Researcher: The target is a DUF4143 domain-containing protein from Sphingobacterium, possibly just one domain of it: MPSWASPYFYRTAAGAKVDLVIDAGNDKRIAIEIKRSMTPTLSKGFMNGCDDIQATHRFFVYPGYERFRLSKDVEAIPLKVMLKELSLILGI

The starting nanobody, numbered sequentially along its chain, is: QVQLQESGGGLVQPGGSLRLSCAASGDVSSILIMGWYRQSPGKQRELVATILMIGNPKHVYSVKGRFTISRENAKNAWYLQMNSLKPEDTGVYYCHAIADDVEESWGQGTQVTVSS

Modelled complex:
């Protein structure tokens, strides 16, 4: 059994929403938004959700090929590349 | 395209157990995320358990509470073992997969009812 983390879907009545949160302990919380858009656009709901849970790693997963900063805190990233990053973050 | 079919739902008493199965067909080699969601009456669908296919052969599992997710590679199937069931676990359970191109696939759902 892996040593990380409970998954959960985070939302509030005010519209905050994160598709997948991985709480890895040791103040590591990974927030993941998953969209099938080739042009990633940050939503207020995702950013508010990330702030609410104090996410330390914020990924916008999309079907493109490039990894780039969508904002100072959020990376747009292909799914396979994001999974490799999770391996590094979690030490596995 | 990936097609998913759930089975194993039913009526169970509090404290009991159920094992849900998800059979996958189609382009199953492209699946990188697999899991289970549930939807209770009047609520939004929520994540219960997931497997993230990280590295080869590594897998990362993340589960909610009293539940365990597992995968059977030979049968292209994954399972949700639900133990110590409570009435609040009642709902429709959906298997879910995300392929490497971020395409989502959902099963039709299987009803789980926990009632005395």
């Amino acid at each position: 059994m892996p040593s990380w983390a409970s998954p959960y879907f985070y939302r509030t009545a005010a519209g905050a929403k994160v598709d997948l949160v991985i709480d890895a302990g040791n103040d590591k919380r990974i927030a993941i938004e998953i969209k099938r858009s080739m042009t990633p656009t940050l939503s207020k709901g995702f950013m508010n959700g990330c702030d609410d849970i104090q996410a330390t790693h914020r990924f916008f997963v999309y079907p493109g090929y490039e990894r780039f900063r969508l904002s100072k805190d959020v990376e747009a990233i292909p799914l396979k590349v994001m999974l490799k990053e999770l391996s590094l973050i979690l030490g596995i | 395209q990936v097609q998913l079919q759930e089975s194993g739902g039913g009526l169970v008493q509090p404290g009991g157990s159920l094992r849900l199965s998800c059979a996958a067909s189609g382009d199953v080699s492209s699946i990188l995320i697999m899991g289970w969601y549930r939807q209770s009456p009047g609520k939004q669908r929520e994540l219960v358990a997931t497997i993230l296919m990280i590295g080869n052969p590594k897998h990362v599992y993340s589960v909610k509470g009293r539940f365990t997710i597992s995968r059977e590679n030979a049968k292209n199937a994954w399972y949700l073992q639900m133990n110590s069931l409570k009435p609040e676990d009642t709902g429709v359970y959906y298997c879910h997969a995300i392929a490497d191109d971020v395409e989502e696939s959902w099963g039709q759902g299987t009803q789980v009812t926990v009632s005395s």

Modeller: The structures and binding changes here are all computed predictions, not observations.

Researcher: Compared with the parent sequence, our best so far, does p.Asp101Arg improve predicted binding?

Modeller: Yes, predicted binding improves. In CDR3, Asp101 only grazes target Arg36 and Pro63. Arginine reaches target Tyr65, lying against it and forming a hydrogen bond, which probably outweighs the lost contact between binder Glu103 and target Arg36. This mutant becomes the parent sequence.

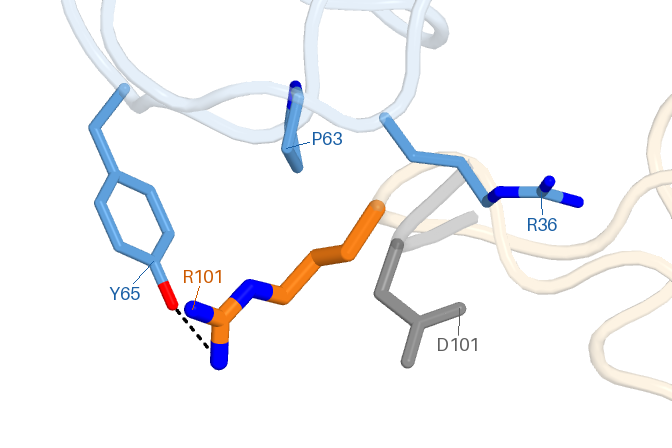
p.Asp101Arg with target Arg36, Pro63 and Tyr65, showing the old side chain in gray, the new in orange and target residues in blue. These views use one predicted model apiece and draw its polar contacts as dashes; the text follows the consensus of the predictions, so the two can differ.

Researcher: Would p.Leu32Met/p.Thr50Ile/p.Arg101Phe be expected to bind less well than the parent sequence?

Modeller: Yes, far less well, with no reliable docking predicted. In the parent, CDR1 Leu32 rests on target helix residues Leu79, Lys80 and Leu83, and CDR2 Thr50 on target Pro7. Phenylalanine cannot supply Arg101's hydrogen bond, but no single mutation can be blamed.

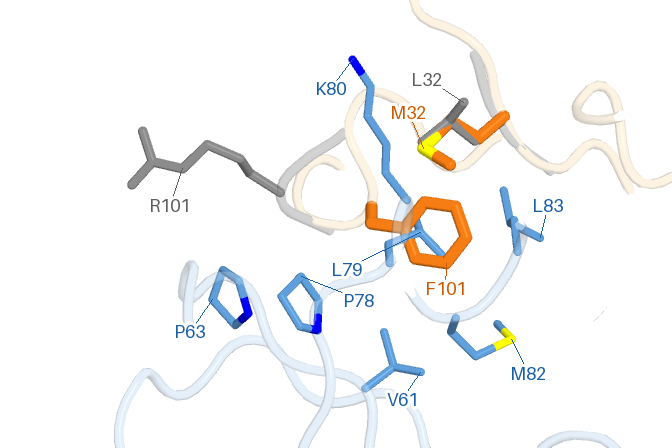
p.Arg101Phe and p.Leu32Met overlaid on the parent's pose, near target Pro63, Leu79, Lys80 and Leu83.

Researcher: What does p.Ile98Phe/p.Ala99Arg/p.Glu104Tyr do to predicted affinity?

Modeller: It lowers it sharply, leaving the modelled placement uncertain. In the parent's CDR3, Ile98 contacts target Ile34, while Ala99 and Glu104 skim target Leu79 and Arg36. Three larger side chains may crowd the loop.

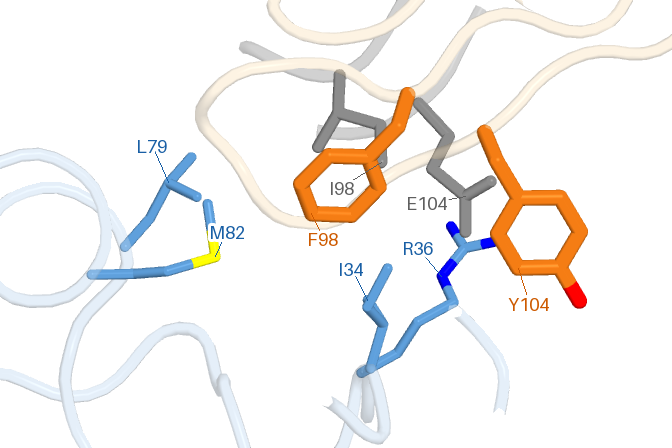
p.Ile98Phe and p.Glu104Tyr with target Ile34, Arg36, Leu79 and Met82.

Researcher: Is p.Met53Ile/p.Asn56Ile/p.Lys58Phe predicted to bind more tightly or more loosely?

Modeller: Much more tightly, in a shifted pose. In CDR2, Asn56 and Lys58 have no lasting target contacts. Ile56 now nestles among target Met1, Pro7, Ile22, Leu86, Leu90 and Ile92, and Phe58 against target Pro7, Tyr8, Phe9, Leu20 and Ile22. Residue 53 just brushes target Leu83 either way.

Binder Ile33 and Val60 gain contacts with target Leu79 and Phe9, respectively, while binder Gln44 loses its hydrogen bond to target Arg11. Covering this hydrophobic surface plausibly drives the gain, though the mutations arrive together. All three carry forward into the new parent sequence.

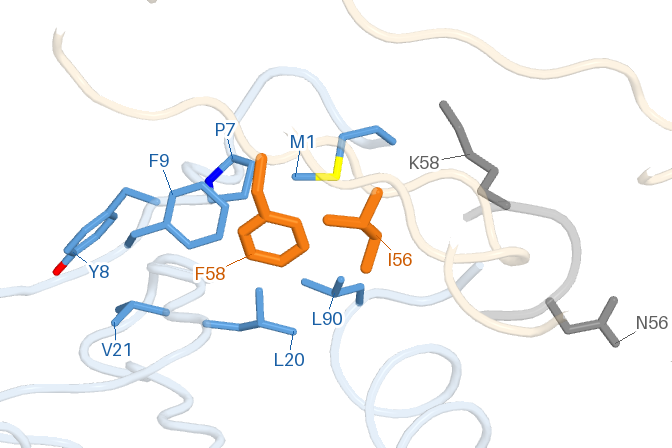
p.Lys58Phe and p.Asn56Ile near target Met1, Pro7, Tyr8, Phe9, Leu20 and Leu90, with the old binder overlaid on the new pose.

Researcher: Does p.Leu52Tyr improve predicted binding over that parent?

Modeller: No, it declines steeply, and no dependable complex emerges. Leu52 in CDR2 sits against target Leu83, where a bulky aromatic ring may fit poorly.

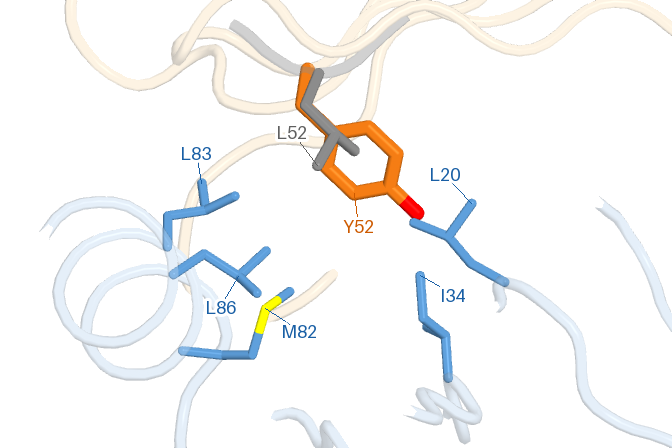
p.Leu52Tyr with target Leu20, Ile34, Met82, Leu83 and Leu86.

Researcher: Would p.Ile53Ser be expected to bind less well?

Modeller: No, about as well. Both side chains make only glancing contact with target Leu83, suggesting that this CDR2 position contributes little. The parent keeps Ile53.

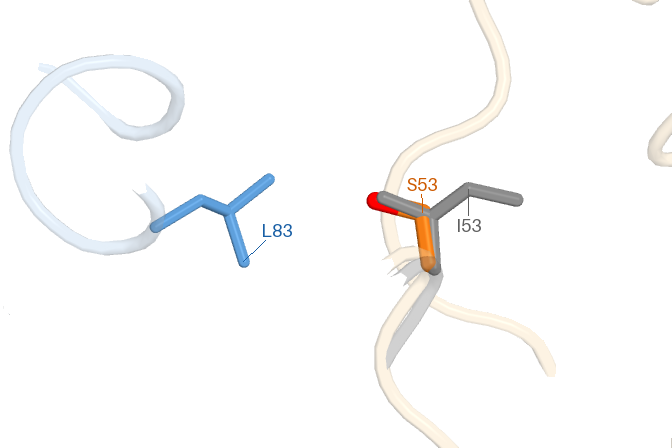
p.Ile53Ser beside target Leu83.

Researcher: What does p.Ile56Asn/p.Phe58Ala/p.Asp100Glu do to predicted affinity?

Modeller: It lowers it greatly, with no trustworthy pose. The mutant removes both large CDR2 side chains from the hydrophobic patch and lengthens CDR3 Asp100, which forms a salt bridge with target Lys80. The CDR2 losses are a likely cause, but are not isolated here.

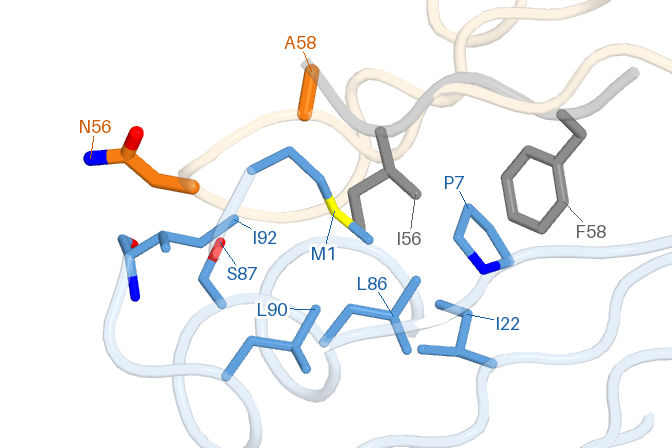
p.Ile56Asn and p.Phe58Ala overlaid on the parent's pose, near target Pro7, Ile22, Leu86, Leu90 and Ile92.

Researcher: Is p.Asp100Tyr predicted to bind more tightly or more loosely?

Modeller: Far more loosely, and its position on the target is unresolved. Tyrosine is bulkier and lacks the negative charge that pairs with target Lys80, so both size and charge could matter.

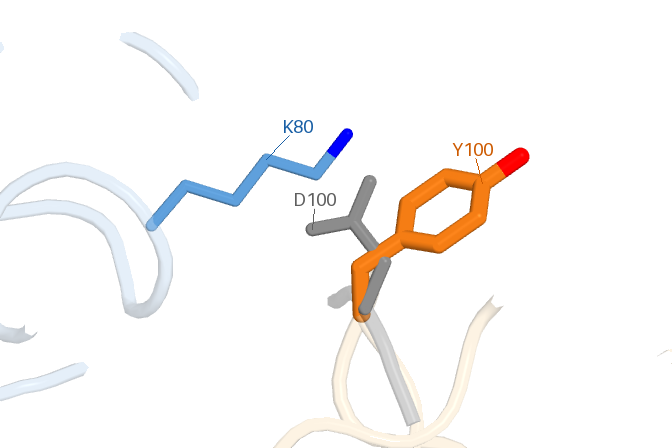
p.Asp100Tyr overlaid on the parent's pose, beside target Lys80.

Researcher: Does p.Val102Tyr improve predicted binding?

Modeller: No, it declines. Val102 in CDR3 fits against target Ile34, Arg36, Tyr62 and Pro63. Tyrosine keeps those contacts, reaches target Leu79 and hydrogen bonds to the backbone of target Val61 and Tyr62. However, binder Leu32 loses target Lys80. The added contacts don't explain the decline; perhaps accommodating the ring disturbs the neighbouring fit.

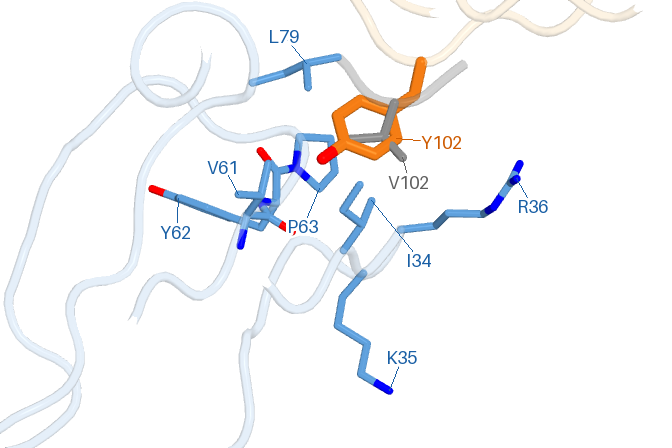
p.Val102Tyr with target Ile34, Arg36, Val61, Tyr62, Pro63 and Leu79.

Researcher: Would p.Ile54Gln/p.Ile98Thr/p.Asp100Glu be expected to bind less well?

Modeller: Yes, far less well, without a credible docking. In the parent, CDR2 Ile54 lies on target Leu83 and Leu86, a greasy surface that may not suit glutamine. Ile98 only brushes target Leu79. Glutamate keeps Asp100's charge but changes its reach toward target Lys80. Their separate effects are unknown.

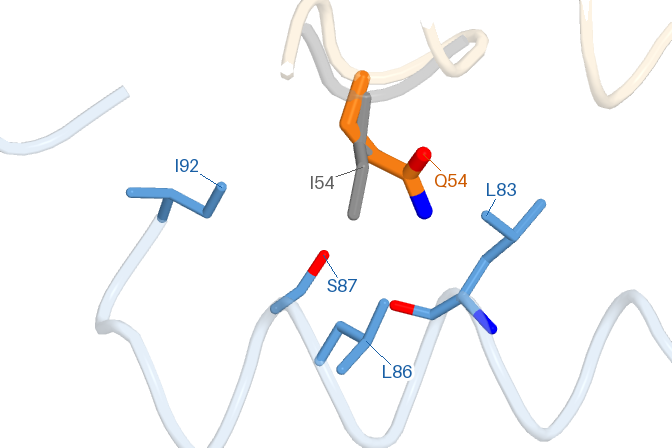
p.Ile54Gln overlaid on the parent's pose, near target Leu83, Leu86, Ser87 and Ile92.

Researcher: What does p.Gly55Ala/p.Arg101Phe/p.Val102Phe do to predicted affinity?

Modeller: It lowers it substantially. CDR2 residue 55 still only grazes target Met1. Phe101 rests on target Tyr65 without arginine's hydrogen bond, and Phe102 adds target Val61 and Leu79 to valine's contacts. Binder Ile53 settles onto target Leu83, while binder Glu104 loses target Arg36. The missing bond and the bulk at 102 may both contribute.

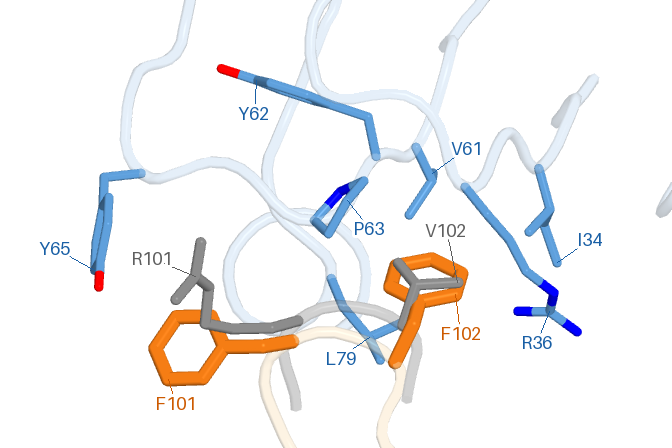
p.Val102Phe and p.Arg101Phe with target Ile34, Arg36, Val61, Tyr62, Pro63, Tyr65 and Leu79.

Researcher: Is p.Phe58Tyr predicted to bind more tightly or more loosely?

Modeller: Much more loosely. Tyrosine retains target Pro7, Tyr8 and Phe9 but loses Leu20 and Ile22. Binder Leu47 and Val60 also lose target Phe9, and binder Leu32 loses target Lys80. The added hydroxyl probably keeps the ring from seating against the nonpolar strand residues.

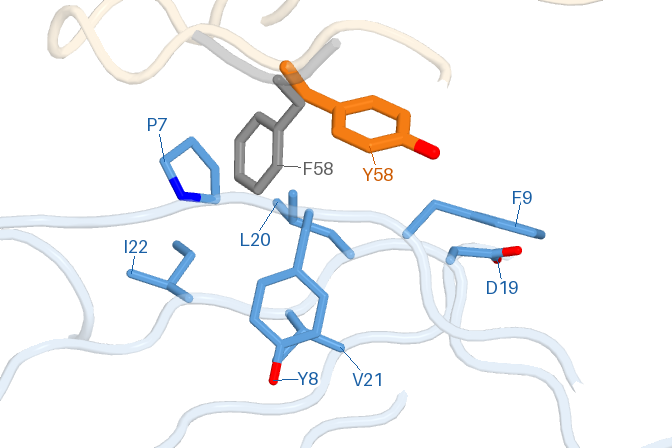
p.Phe58Tyr with target Pro7, Tyr8, Phe9, Leu20 and Ile22.

Researcher: Does p.Leu52Trp improve predicted binding?

Modeller: No, it falls a long way. Leucine contacts just target Leu83, whereas tryptophan also reaches target Leu20, Ile32, Ile34, Leu79, Met82 and Leu86, and binder Ile53 gains Leu83. But binder Leu32, Ile56 and Phe58 lose target Lys80, Ile92 and Ile22, respectively. Together with the tyrosine result, this suggests that a large ring here unsettles the surrounding interface.

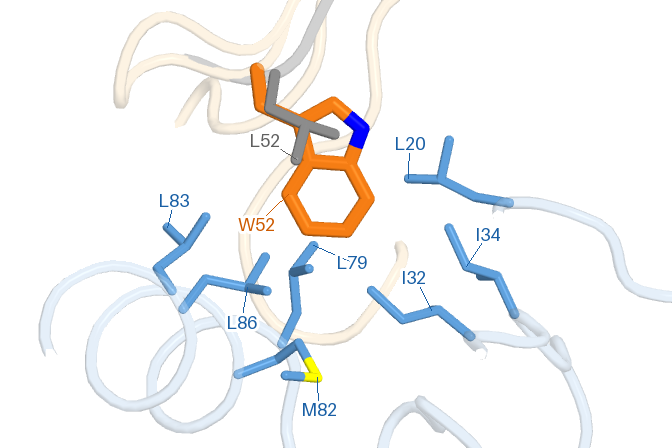
p.Leu52Trp with target Leu20, Ile32, Ile34, Leu79, Met82, Leu83 and Leu86.

Researcher: Would p.Leu32Glu/p.Ala99Met/p.Arg101Asp be expected to bind less well?

Modeller: Yes, far less well, with no convincing placement. The mutant puts a charge where binder Leu32 meets target Leu79 and Leu83, enlarges Ala99 beside target Leu79, and removes the arginine that bonds to target Tyr65. Any of these could contribute.

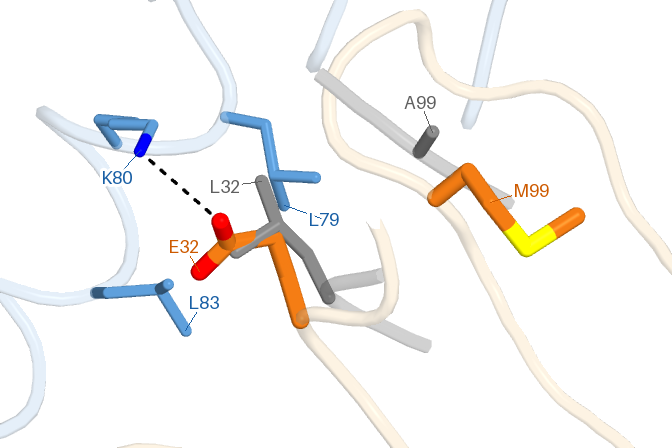
p.Leu32Glu and p.Ala99Met with target Leu79, Lys80 and Leu83.

Researcher: What does p.Ile56Asn/p.Phe58Lys/p.Arg101Asp do to predicted affinity?

Modeller: It lowers it greatly. These are the starting residues: Asn56 and Lys58 hold no stable contacts, and Asp101 merely skims target Arg36 and Pro63. The pose shifts, bringing binder Thr50 and Tyr61 onto target Pro7 and binder Ile54 onto target Ile92, while binder Val60 and Glu104 lose their contacts. Ile53 remains, so it apparently cannot sustain the earlier gain alone.

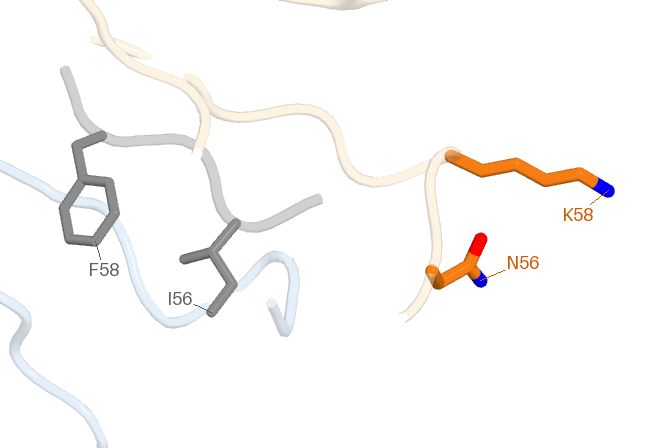
p.Phe58Lys and p.Ile56Asn, with the old binder overlaid on the new pose and no target residue close enough to draw.

Researcher: Is p.Ile56Thr predicted to bind more tightly or more loosely?

Modeller: Far more loosely. Of isoleucine's target partners, threonine keeps only Met1. Binder Ile54 loses target Leu86 and binder Phe58 loses target Tyr8, though binder Arg101 gains target Pro63. Threonine seems too small and polar for this hydrophobic site, and this single mutation shows how much the prediction depends on position 56.

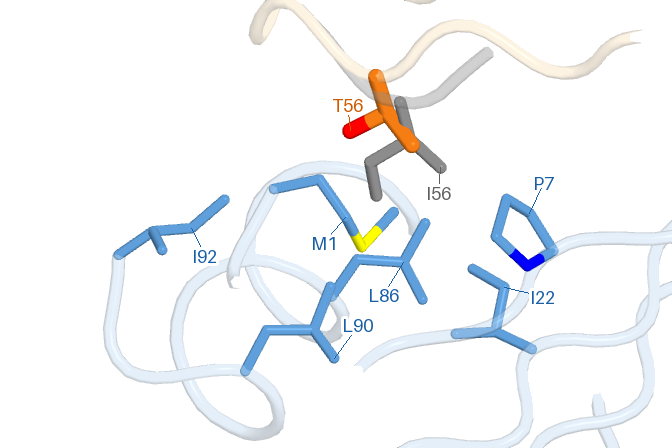
p.Ile56Thr with target Met1, Pro7, Ile22, Leu86, Leu90 and Ile92.

Researcher: Does p.Gly55Ser/p.Ile56Tyr/p.Phe58Leu improve predicted binding?

Modeller: No, it declines steeply. Neither Tyr56 nor Leu58 stays in contact with the target, and Ser55 grazes target Ile92 instead of Met1. In the shifted pose, binder Gln44, Ile54 and His59 meet target Arg11, Ser87 and Ile92, respectively, but binder Leu47 and Val60 leave target Phe9, and binder Glu104 leaves target Arg36. Shape probably matters alongside hydrophobicity, though these mutations cannot be separated.

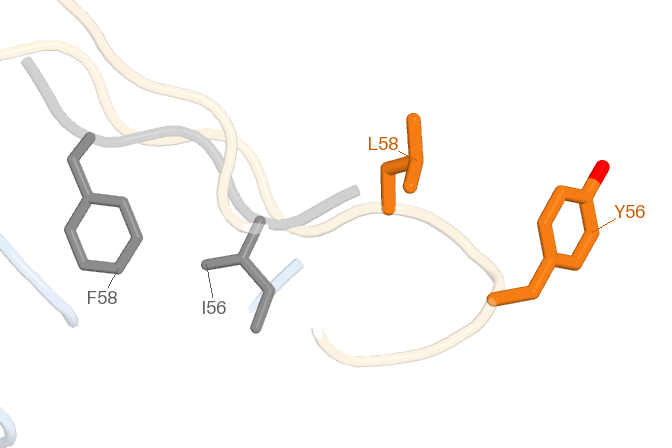
p.Ile56Tyr and p.Phe58Leu, with the old binder overlaid on the new pose and no target residue close enough to draw.

Researcher: Which design comes out best overall?

Modeller: The one carrying p.Met53Ile/p.Asn56Ile/p.Lys58Phe/p.Asp101Arg, predicted to bind far better than the start, with a confidently modelled interface: QVQLQESGGGLVQPGGSLRLSCAASGDVSSILIMGWYRQSPGKQRELVATILIIGIPFHVYSVKGRFTISRENAKNAWYLQMNSLKPEDTGVYYCHAIADRVEESWGQGTQVTVSS

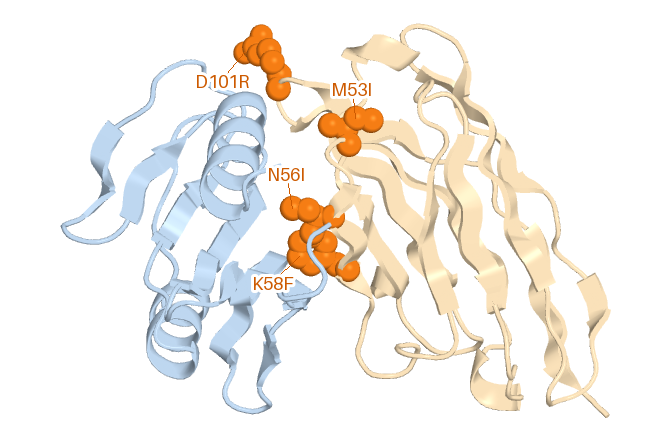
The final complex, with the target pale blue, the binder pale orange and side chains that differ from the start as orange spheres.

Researcher: What does this target want from a binder?

Modeller: The predictions favor closely fitted hydrophobic side chains in CDR2: isoleucine at 56 between the target's N-terminal segment and C-terminal helix, and phenylalanine at 58 reaching target Leu20 and Ile22. Binder Leu32, Leu52 and Ile54 cover the helix around target Leu83, while position 53 tolerates serine. In CDR3, they favor Asp100 opposite target Lys80, Arg101 bonding to target Tyr65, and a compact valine at 102.

They disfavor a small polar residue at 56, a ring hydroxyl at 58, and large aromatics at 52, 100 or 102. As tryptophan at 52 and tyrosine at 102 illustrate, extra contacts from one side chain can come with lost contacts elsewhere and weaker predicted binding.